# Mutations in a minibinder against a DUF86 domain-containing protein

The target was a DUF86 domain-containing protein from Bacteroidales.

Target sequence: MREKVRDKGRLEHILEQLQNVESFLSGKTLADLQADKILQYAVIKSIEIIGEAAYMLSNEFRTQHSEVEWDGIIRMRHVLVHGYYQISVPLVWSIIEEDLPSFKEQIVKLLEITNTSRQTF

Starting binder sequence: ESEMPPEFREAVAAPFRELDGLIAKYGIADFPDVKAARAAFVRAFENRDPPIDQFILFQNLSAAVHEGIEERLRQ

A model of the two together, with the target as the first chain:
Amino acid sequence: MREKVRDKGRLEHILEQLQNVESFLSGKTLADLQADKILQYAVIKSIEIIGEAAYMLSNEFRTQHSEVEWDGIIRMRHVLVHGYYQISVPLVWSIIEEDLPSFKEQIVKLLEITNTSRQTF
Amino acid sequence: ESEMPPEFREAVAAPFRELDGLIAKYGIADFPDVKAARAAFVRAFENRDPPIDQFILFQNLSAAVHEGIEERLRQ
């Protein structure tokens, strides 16, 4: 029971950060991201939060929804948090353009499922 | 489209070439961790693996290079 409530909150947090990334990059190009370190930090921080929230999901939840590439998202956060090494901005951009849209669709579907399972005691 | 645009591939290749330059500069190409991480990234890049996988492998290579430089400097 408590884990399901916490998992829903983590999915909501993931969706919020995905929407933040979209907002930060609205009307931007890769060249804009490469040139703007503040924008880079904002985008990277949002991706870190996404990965942390995914990591904090219960093992049961992730196992039940193995169609999502949870490990990739969680490992991405790990390398961002532990790296003060050079980060590839072009690869971050490519993740946002090619990986995150389908991940967002999956998060929306999971929230729909979690909402329909809501307790009515 | 069906694949990463050419300008994105060139943009991804540039940071790798910088790491490759460091490998040569510090003579660490034969360090096992550097060699393994480089091969893994190059394979993922050449195979056009998903960007998230390429990113993870690039960051692993970056870490191996910087740790290898530290080890070389202690020698």

All structures and binding effects described here came from computation rather than experiment.

## 1. Glu3→Asn

The Glu3→Asn mutant was predicted to bind more tightly than the starting design. Glu3, in the binder's N-terminal loop, had made no steady contact with the target. Asn3 formed a backbone hydrogen bond to target Glu98, and its neighbours Ser2 and Met4 also gained hydrogen bonds to that residue, Met4 through the backbone. Removing a negative charge probably let the loop settle beside the acidic Glu98. This mutant became the running best.

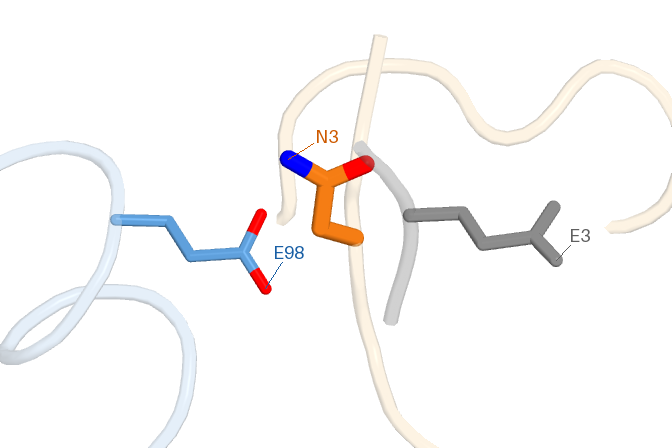
Glu3→Asn, with the old side chain in gray, the new one in orange and target Glu98 in blue. These views use one predicted model apiece and draw its polar contacts as dashes; the description keeps to bonds found in a majority of the models.

## 2. His66→Val

With His66→Val, predicted binding was much weaker than for the running best. His66, in the binder's third helix, had packed against Tyr85 in a target loop, whereas the valine mutant could not be placed reliably on the target. Valine is short, branches at its β-carbon and is a relatively poor helix former, so it may have lacked the reach or shape to replace the histidine ring. His66 was kept.

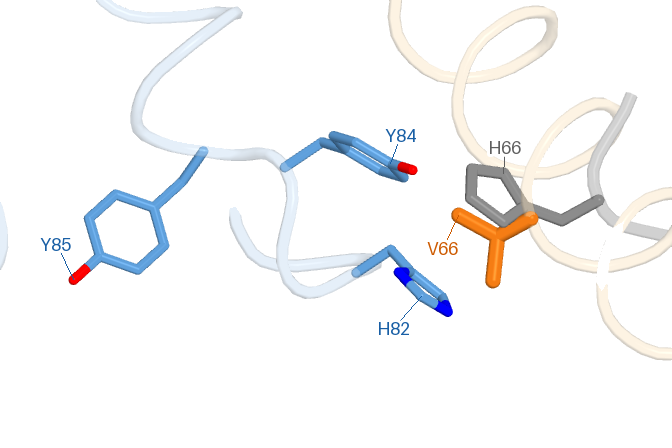
His66→Val in the binder, with target His82, Tyr84 and Tyr85.

## 3. Pro15→Glu

The mutant carrying Pro15→Glu was predicted to bind much more tightly. Pro15, in the binder's first helix, had no lasting contact with the target. Glu15 hydrogen-bonded to target Ser88 and packed against both Ser88 and Pro90, although binder Ala63 lost its contact with target Tyr85.

Two effects may have combined. A carboxylate is a good partner for a serine, and replacing proline restores the backbone NH that a helix uses for its own hydrogen bonds. This mutant could not separate the two. Glu15 joined Asn3 in the running best.

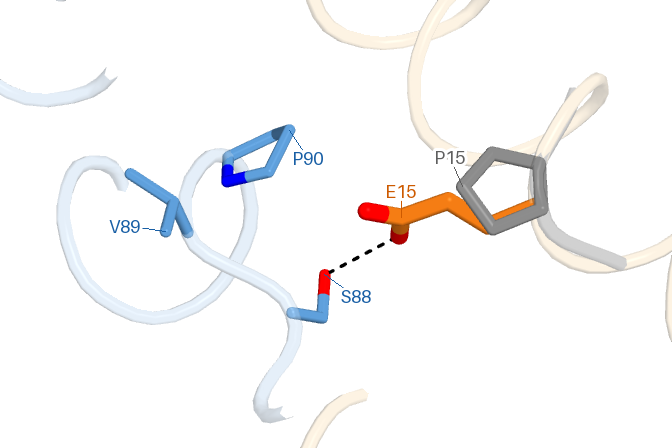
Pro15→Glu shown with Ser88, Val89 and Pro90 of the target.

## 4. Asn3→Arg

Asn3→Arg left predicted binding about the same. Arg3 made the same backbone hydrogen bond to target Glu98 as Asn3, and binder Ala63 regained contact with target Tyr85. Since a positive side chain did no better than a neutral one, the earlier gain at this position probably came from removing glutamate rather than from anything particular to asparagine. The running best retained Asn3.

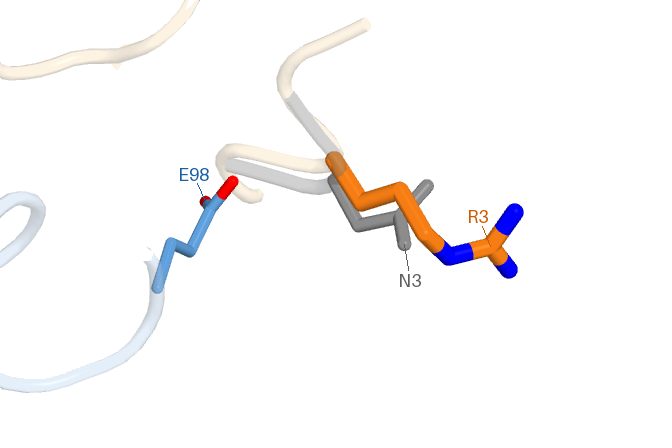
Asn3→Arg in the binder, with target Glu98.

## 5. His66→Gln

The His66→Gln mutant was predicted to bind about as tightly as the running best. Gln66 packed against target Tyr85, as histidine had. An aromatic ring therefore seemed unnecessary here: glutamine is also polar, has a similar reach and, unlike valine, is unbranched at the β-carbon. The mutation was not carried forward.

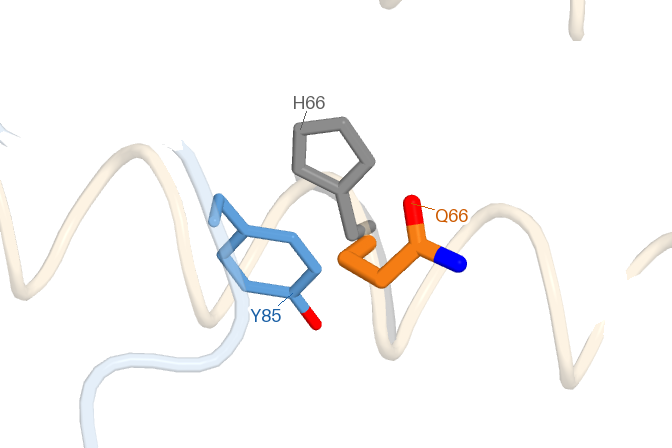
His66→Gln alongside Tyr85 of the target.

## 6. His66→Ile

His66→Ile gave a design predicted to bind much more weakly. Ile66 lay against target Tyr84 instead of Tyr85, the partner of both histidine and glutamine. The two β-branched, hydrophobic replacements had thus both fared badly, which suggested that meeting Tyr85 from this helix called for a longer, polar side chain. Histidine stayed.

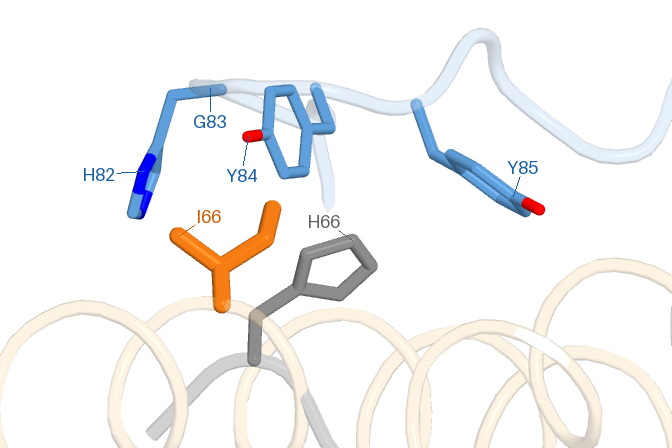
His66→Ile with the target stretch His82, Gly83, Tyr84 and Tyr85.

## 7. Phe31→Tyr

Predicted binding was essentially unchanged by Phe31→Tyr. This position lay in a binder loop, where neither ring made steady contact with the target. The added hydroxyl presumably had no partner across the interface, and the running best kept Phe31.

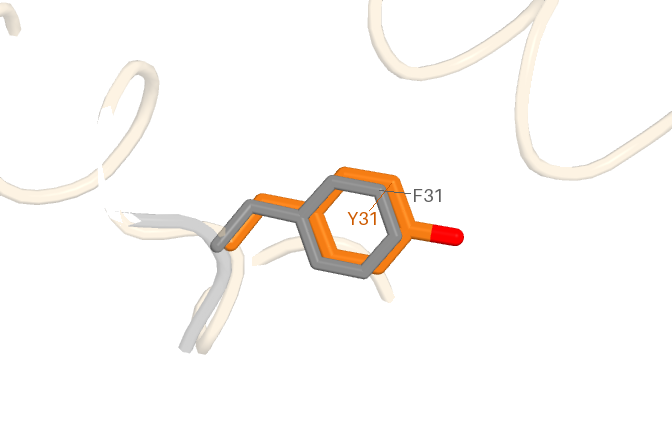
Phe31→Tyr in the binder, with no target residue near enough to be drawn.

## 8. Ser2→Arg

After Ser2→Arg, the design was predicted to bind more weakly. Ser2, in the binder's N-terminal loop, had hydrogen-bonded to target Glu98. Arg2 only grazed that residue, and the backbone hydrogen bond from binder Asn3 to Glu98 disappeared too. Opposite charges did not guarantee a salt bridge: the small serine probably allowed a close approach that the long arginine disturbed. Ser2 was retained.

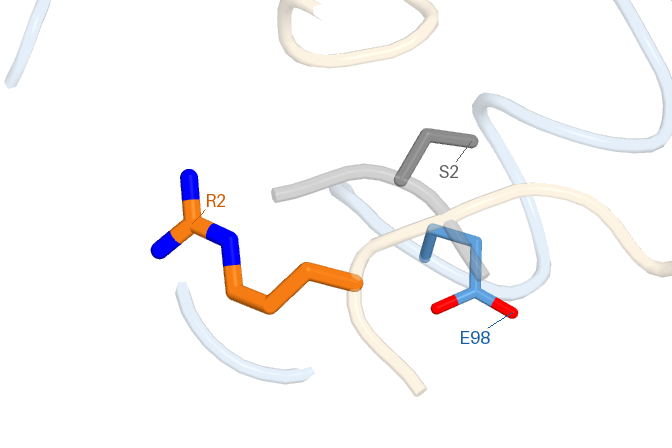
Ser2→Arg shown with Glu98 of the target.

## 9. Asn60→Tyr

Asn60→Tyr made no appreciable difference to predicted binding. Asn60, in the binder's third helix, had only brushed target Val79, while the larger tyrosine packed against it. An aromatic ring is a reasonable partner for valine, but this contact may have been too peripheral to matter. The running best remained as it was.

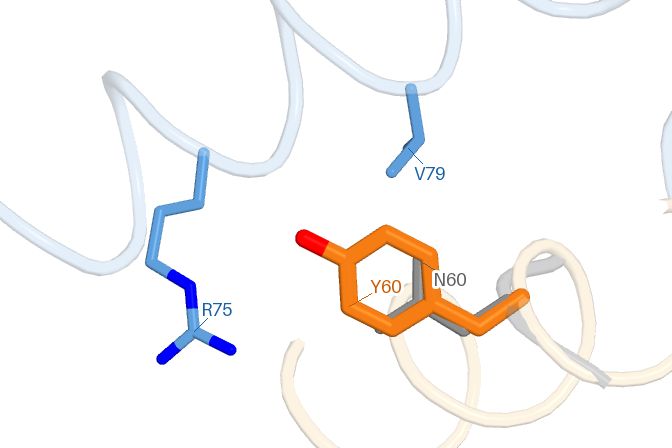
Asn60→Tyr in the binder, with target Arg75 and Val79.

## 10. Gln54→Phe

The Gln54→Phe mutant was predicted to bind much more weakly. Gln54, in the third helix, had rested against target Leu91, and with phenylalanine no dependable arrangement of the complex emerged. Although leucine usually suits a hydrophobic partner, Leu91 was already in contact with binder Val12, Phe55 and Phe58. A further rigid ring may not have fitted among them. Gln54 was kept.

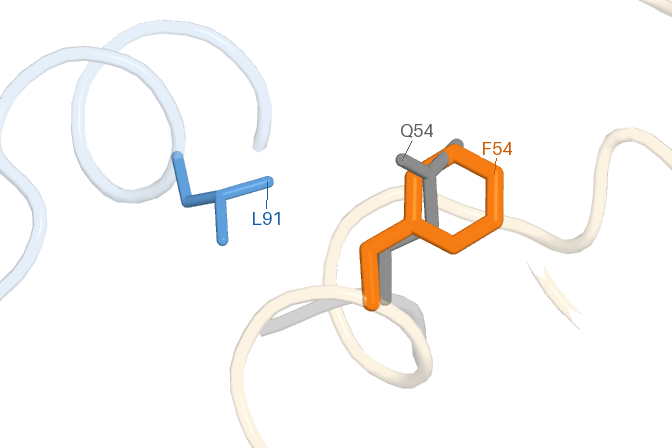
Gln54→Phe alongside target Leu91.

## 11. Pro51→Glu

Pro51→Glu greatly weakened predicted binding. Pro51, at the start of the binder's third helix, had packed against target Ser94, Ile95 and Glu98. The mutant's position on the target was uncertain, so there were no new contacts to interpret. Losing the fit of the compact proline ring was a plausible cause, perhaps compounded by bringing a negative charge near target Glu98 and Asp99. The mutation was dropped.

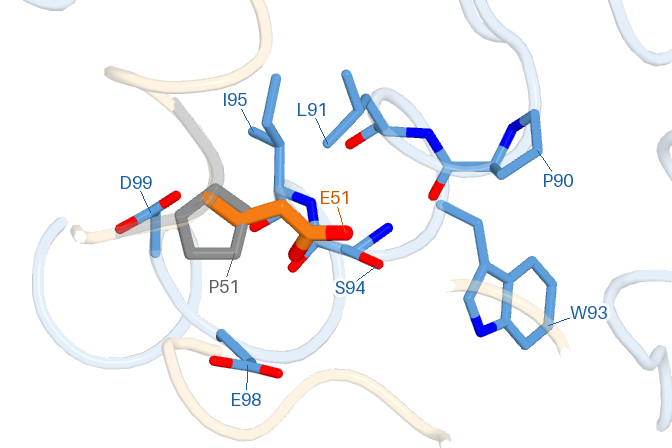
Pro51→Glu laid onto the earlier design's pose, with target residues including Ser94, Ile95, Glu98 and Asp99.

## 12. Ile56→Leu

With Ile56→Leu, the design was predicted to bind about as well as before. Ile56, in the third helix, had touched target Gly72, Arg75 and Met76, and leucine kept the latter two. Elsewhere, binder Ile52 lost contact with target Ile73, while binder Ala63 gained contact with target Tyr85. The site appeared to accept either isomer, probably because both supplied similar hydrophobic bulk. Ile56 stayed in the running best.

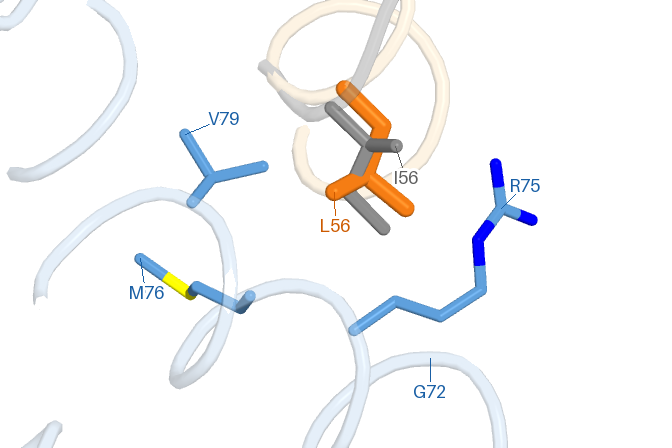
Ile56→Leu with Gly72, Arg75, Met76 and Val79 of the target.

## 13. Ala11→Leu

The Ala11→Leu mutant was predicted to bind more tightly. Both residues packed from the binder's first helix against target Pro90, so no new partner explained the gain. Leucine may have covered more of the nonpolar proline ring while remaining, like alanine, a good helix former. Leu11 was carried forward with Asn3 and Glu15 as the running best.

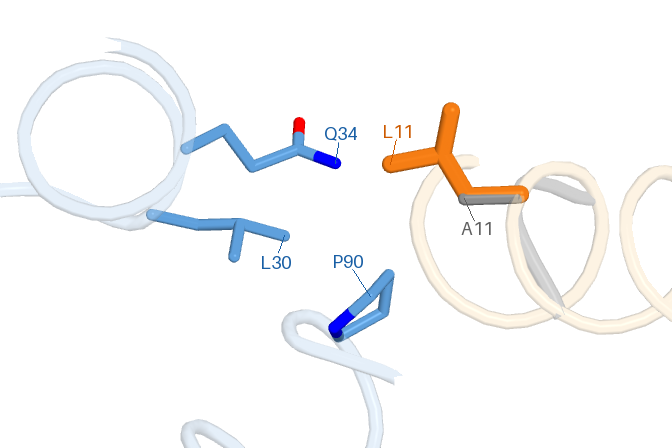
Ala11→Leu in the binder, with target Leu30, Gln34 and Pro90.

## 14. Phe55→Arg

Much weaker binding was predicted for Phe55→Arg. From the third helix, Phe55 had packed into a broad hydrophobic patch formed by target Met76, Val79, Leu80, Ile87, Leu91, Val92 and Ile95. The arginine mutant yielded no trustworthy binding geometry. Burying a charged group among nonpolar side chains costs it its water without supplying a countercharge, which, together with the lost ring, probably accounted for the result. Phe55 was retained.

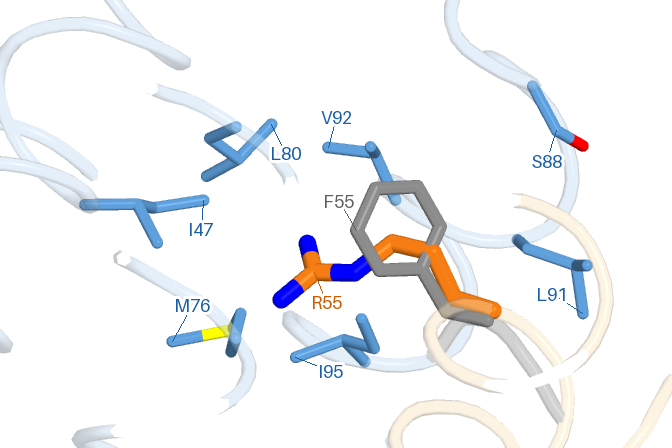
Phe55→Arg superimposed on the earlier design's pose, with target residues including Met76, Leu80, Leu91, Val92 and Ile95.

## 15. Glu67→Val

Glu67→Val was neutral for predicted binding. Both side chains, late in the binder's third helix, made only glancing contact with target Tyr85. Valine had been very costly one residue earlier, so its acceptance here suggested that the trouble at position 66 was more local than a general dislike of valine in this helix. The running best kept Glu67.

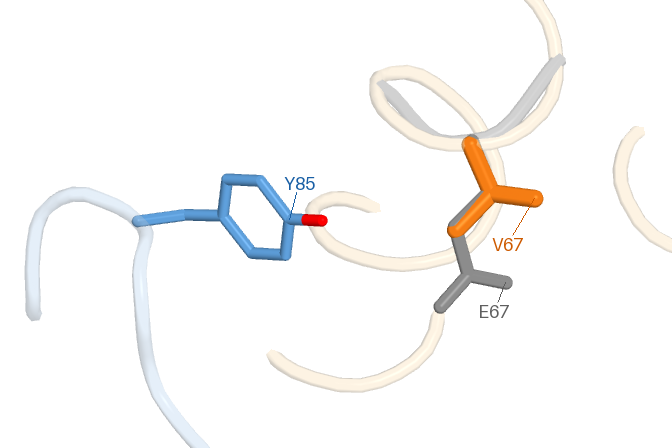
Glu67→Val shown with target Tyr85.

## 16. Pro51→Ala

The design bearing Pro51→Ala was predicted to bind much more weakly. Proline's packing against target Ser94, Ile95 and Glu98 gave way to a complex that could not be modelled with confidence. Alanine is small and uncharged, so charge repulsion could not explain both losses at this position. More likely the ring itself mattered, through its packing or by fixing the backbone at the start of the helix. Pro51 stayed.

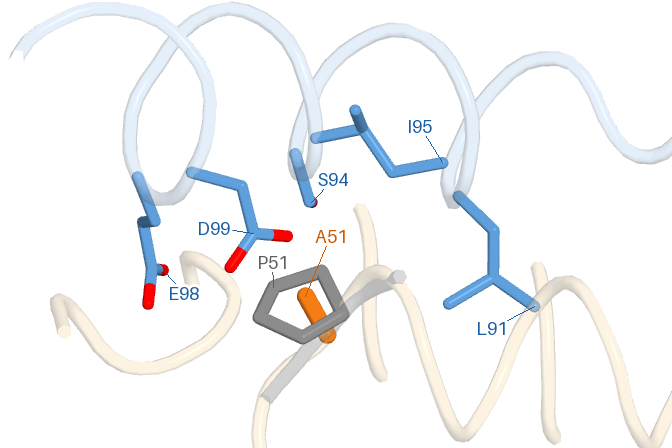
Pro51→Ala placed on the earlier design's pose, with target Leu91, Ser94, Ile95, Glu98 and Asp99.

## 17. Ala63→Arg

Predicted binding held roughly steady with Ala63→Arg. In the running best, Ala63 of the third helix lay against target Tyr85, whereas Arg63 found no consistent partner. The alanine contact had come and gone in earlier mutants without tracking their outcomes, so it probably contributed little. The mutation was not kept.

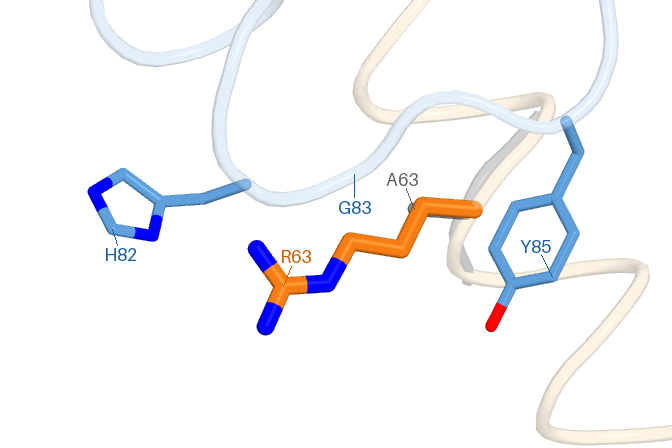
Ala63→Arg with His82, Gly83 and Tyr85 of the target.

## 18. Pro50→Thr

The Pro50→Thr mutant was predicted to bind more weakly. In the loop just before the binder's third helix, proline and threonine alike scarcely reached target Asp99. The contacts changed further along: binder Pro51 gained one with target Asp99, but binder Ile52 lost target Ile73 and binder Gln54 lost target Leu91. Pro50 may therefore have acted indirectly, its rigid backbone setting how the helix met the target. It remained in the running best.

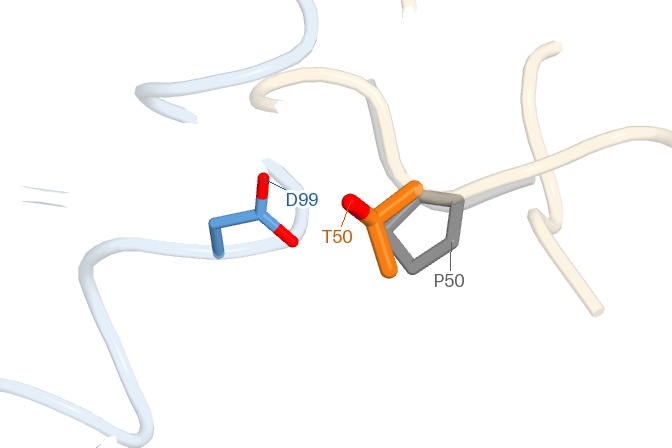
Pro50→Thr alongside target Asp99.

## 19. Pro51→Tyr

Pro51→Tyr led to much weaker predicted binding. Where proline had fitted against target Ser94, Ile95 and Glu98, tyrosine left the binder without a well-defined position. An acidic, a small and an aromatic replacement had all been heavily penalized, supporting the inference that this site depended on proline's particular shape and backbone restraint. Pro51 was kept.

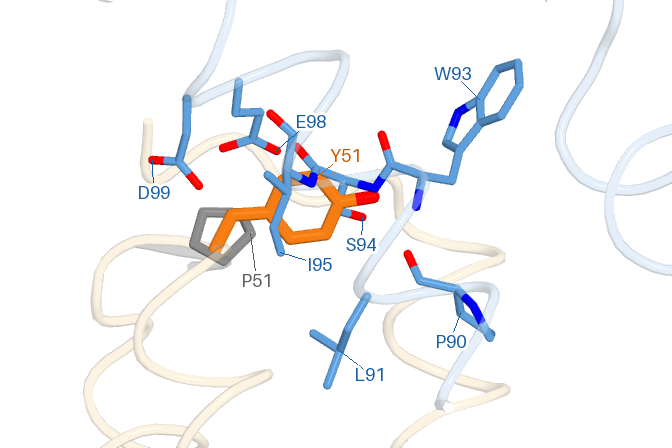
Pro51→Tyr overlaid on the earlier design's pose, with target residues including Trp93, Ser94, Ile95 and Glu98.

## The overall best design

The best design carried Glu3→Asn, Ala11→Leu and Pro15→Glu, and was predicted to bind much more tightly than the starting design, with a confidently modelled interface.

Final binder sequence: ESNMPPEFRELVAAEFRELDGLIAKYGIADFPDVKAARAAFVRAFENRDPPIDQFILFQNLSAAVHEGIEERLRQ

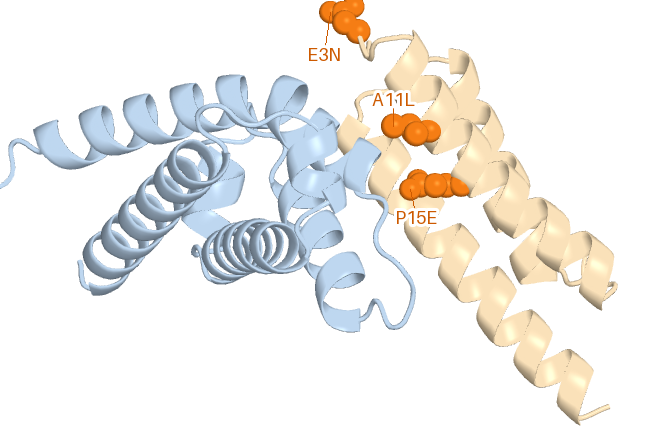
The whole final complex, with the target in pale blue, the binder in pale orange and side chains that differ from the start as orange spheres.

## What this target wants from a binder

The predictions favored a hydrophobic centre on the binder's third helix. Phe55 covered the nonpolar patch around target Met76, Leu91 and Ile95, and Pro51 fitted against target Ser94, Ile95 and Glu98, apparently helped by the preceding Pro50. Binder position 56 accepted isoleucine or leucine, position 54 preferred glutamine to phenylalanine, and position 66 did best with histidine or glutamine against target Tyr85. Binder Phe8, Val12, Ile52, Phe58 and Gln59 also made contacts, but their preferences were not tested.

Around that centre, predicted binding benefited from leucine at binder position 11 against target Pro90 and glutamate at position 15 hydrogen-bonded to target Ser88. Beside target Glu98, the favored binder loop had a small hydrogen-bonding serine at position 2 and a non-acidic residue, asparagine or arginine, at position 3.

The predictions argued against replacing binder Pro50 or Pro51, burying a charge at position 55, adding a bulky ring at 54, using β-branched hydrophobic residues at 66, or placing arginine at 2. The mutations tried at binder positions 31, 60, 63 and 67 made little predicted difference.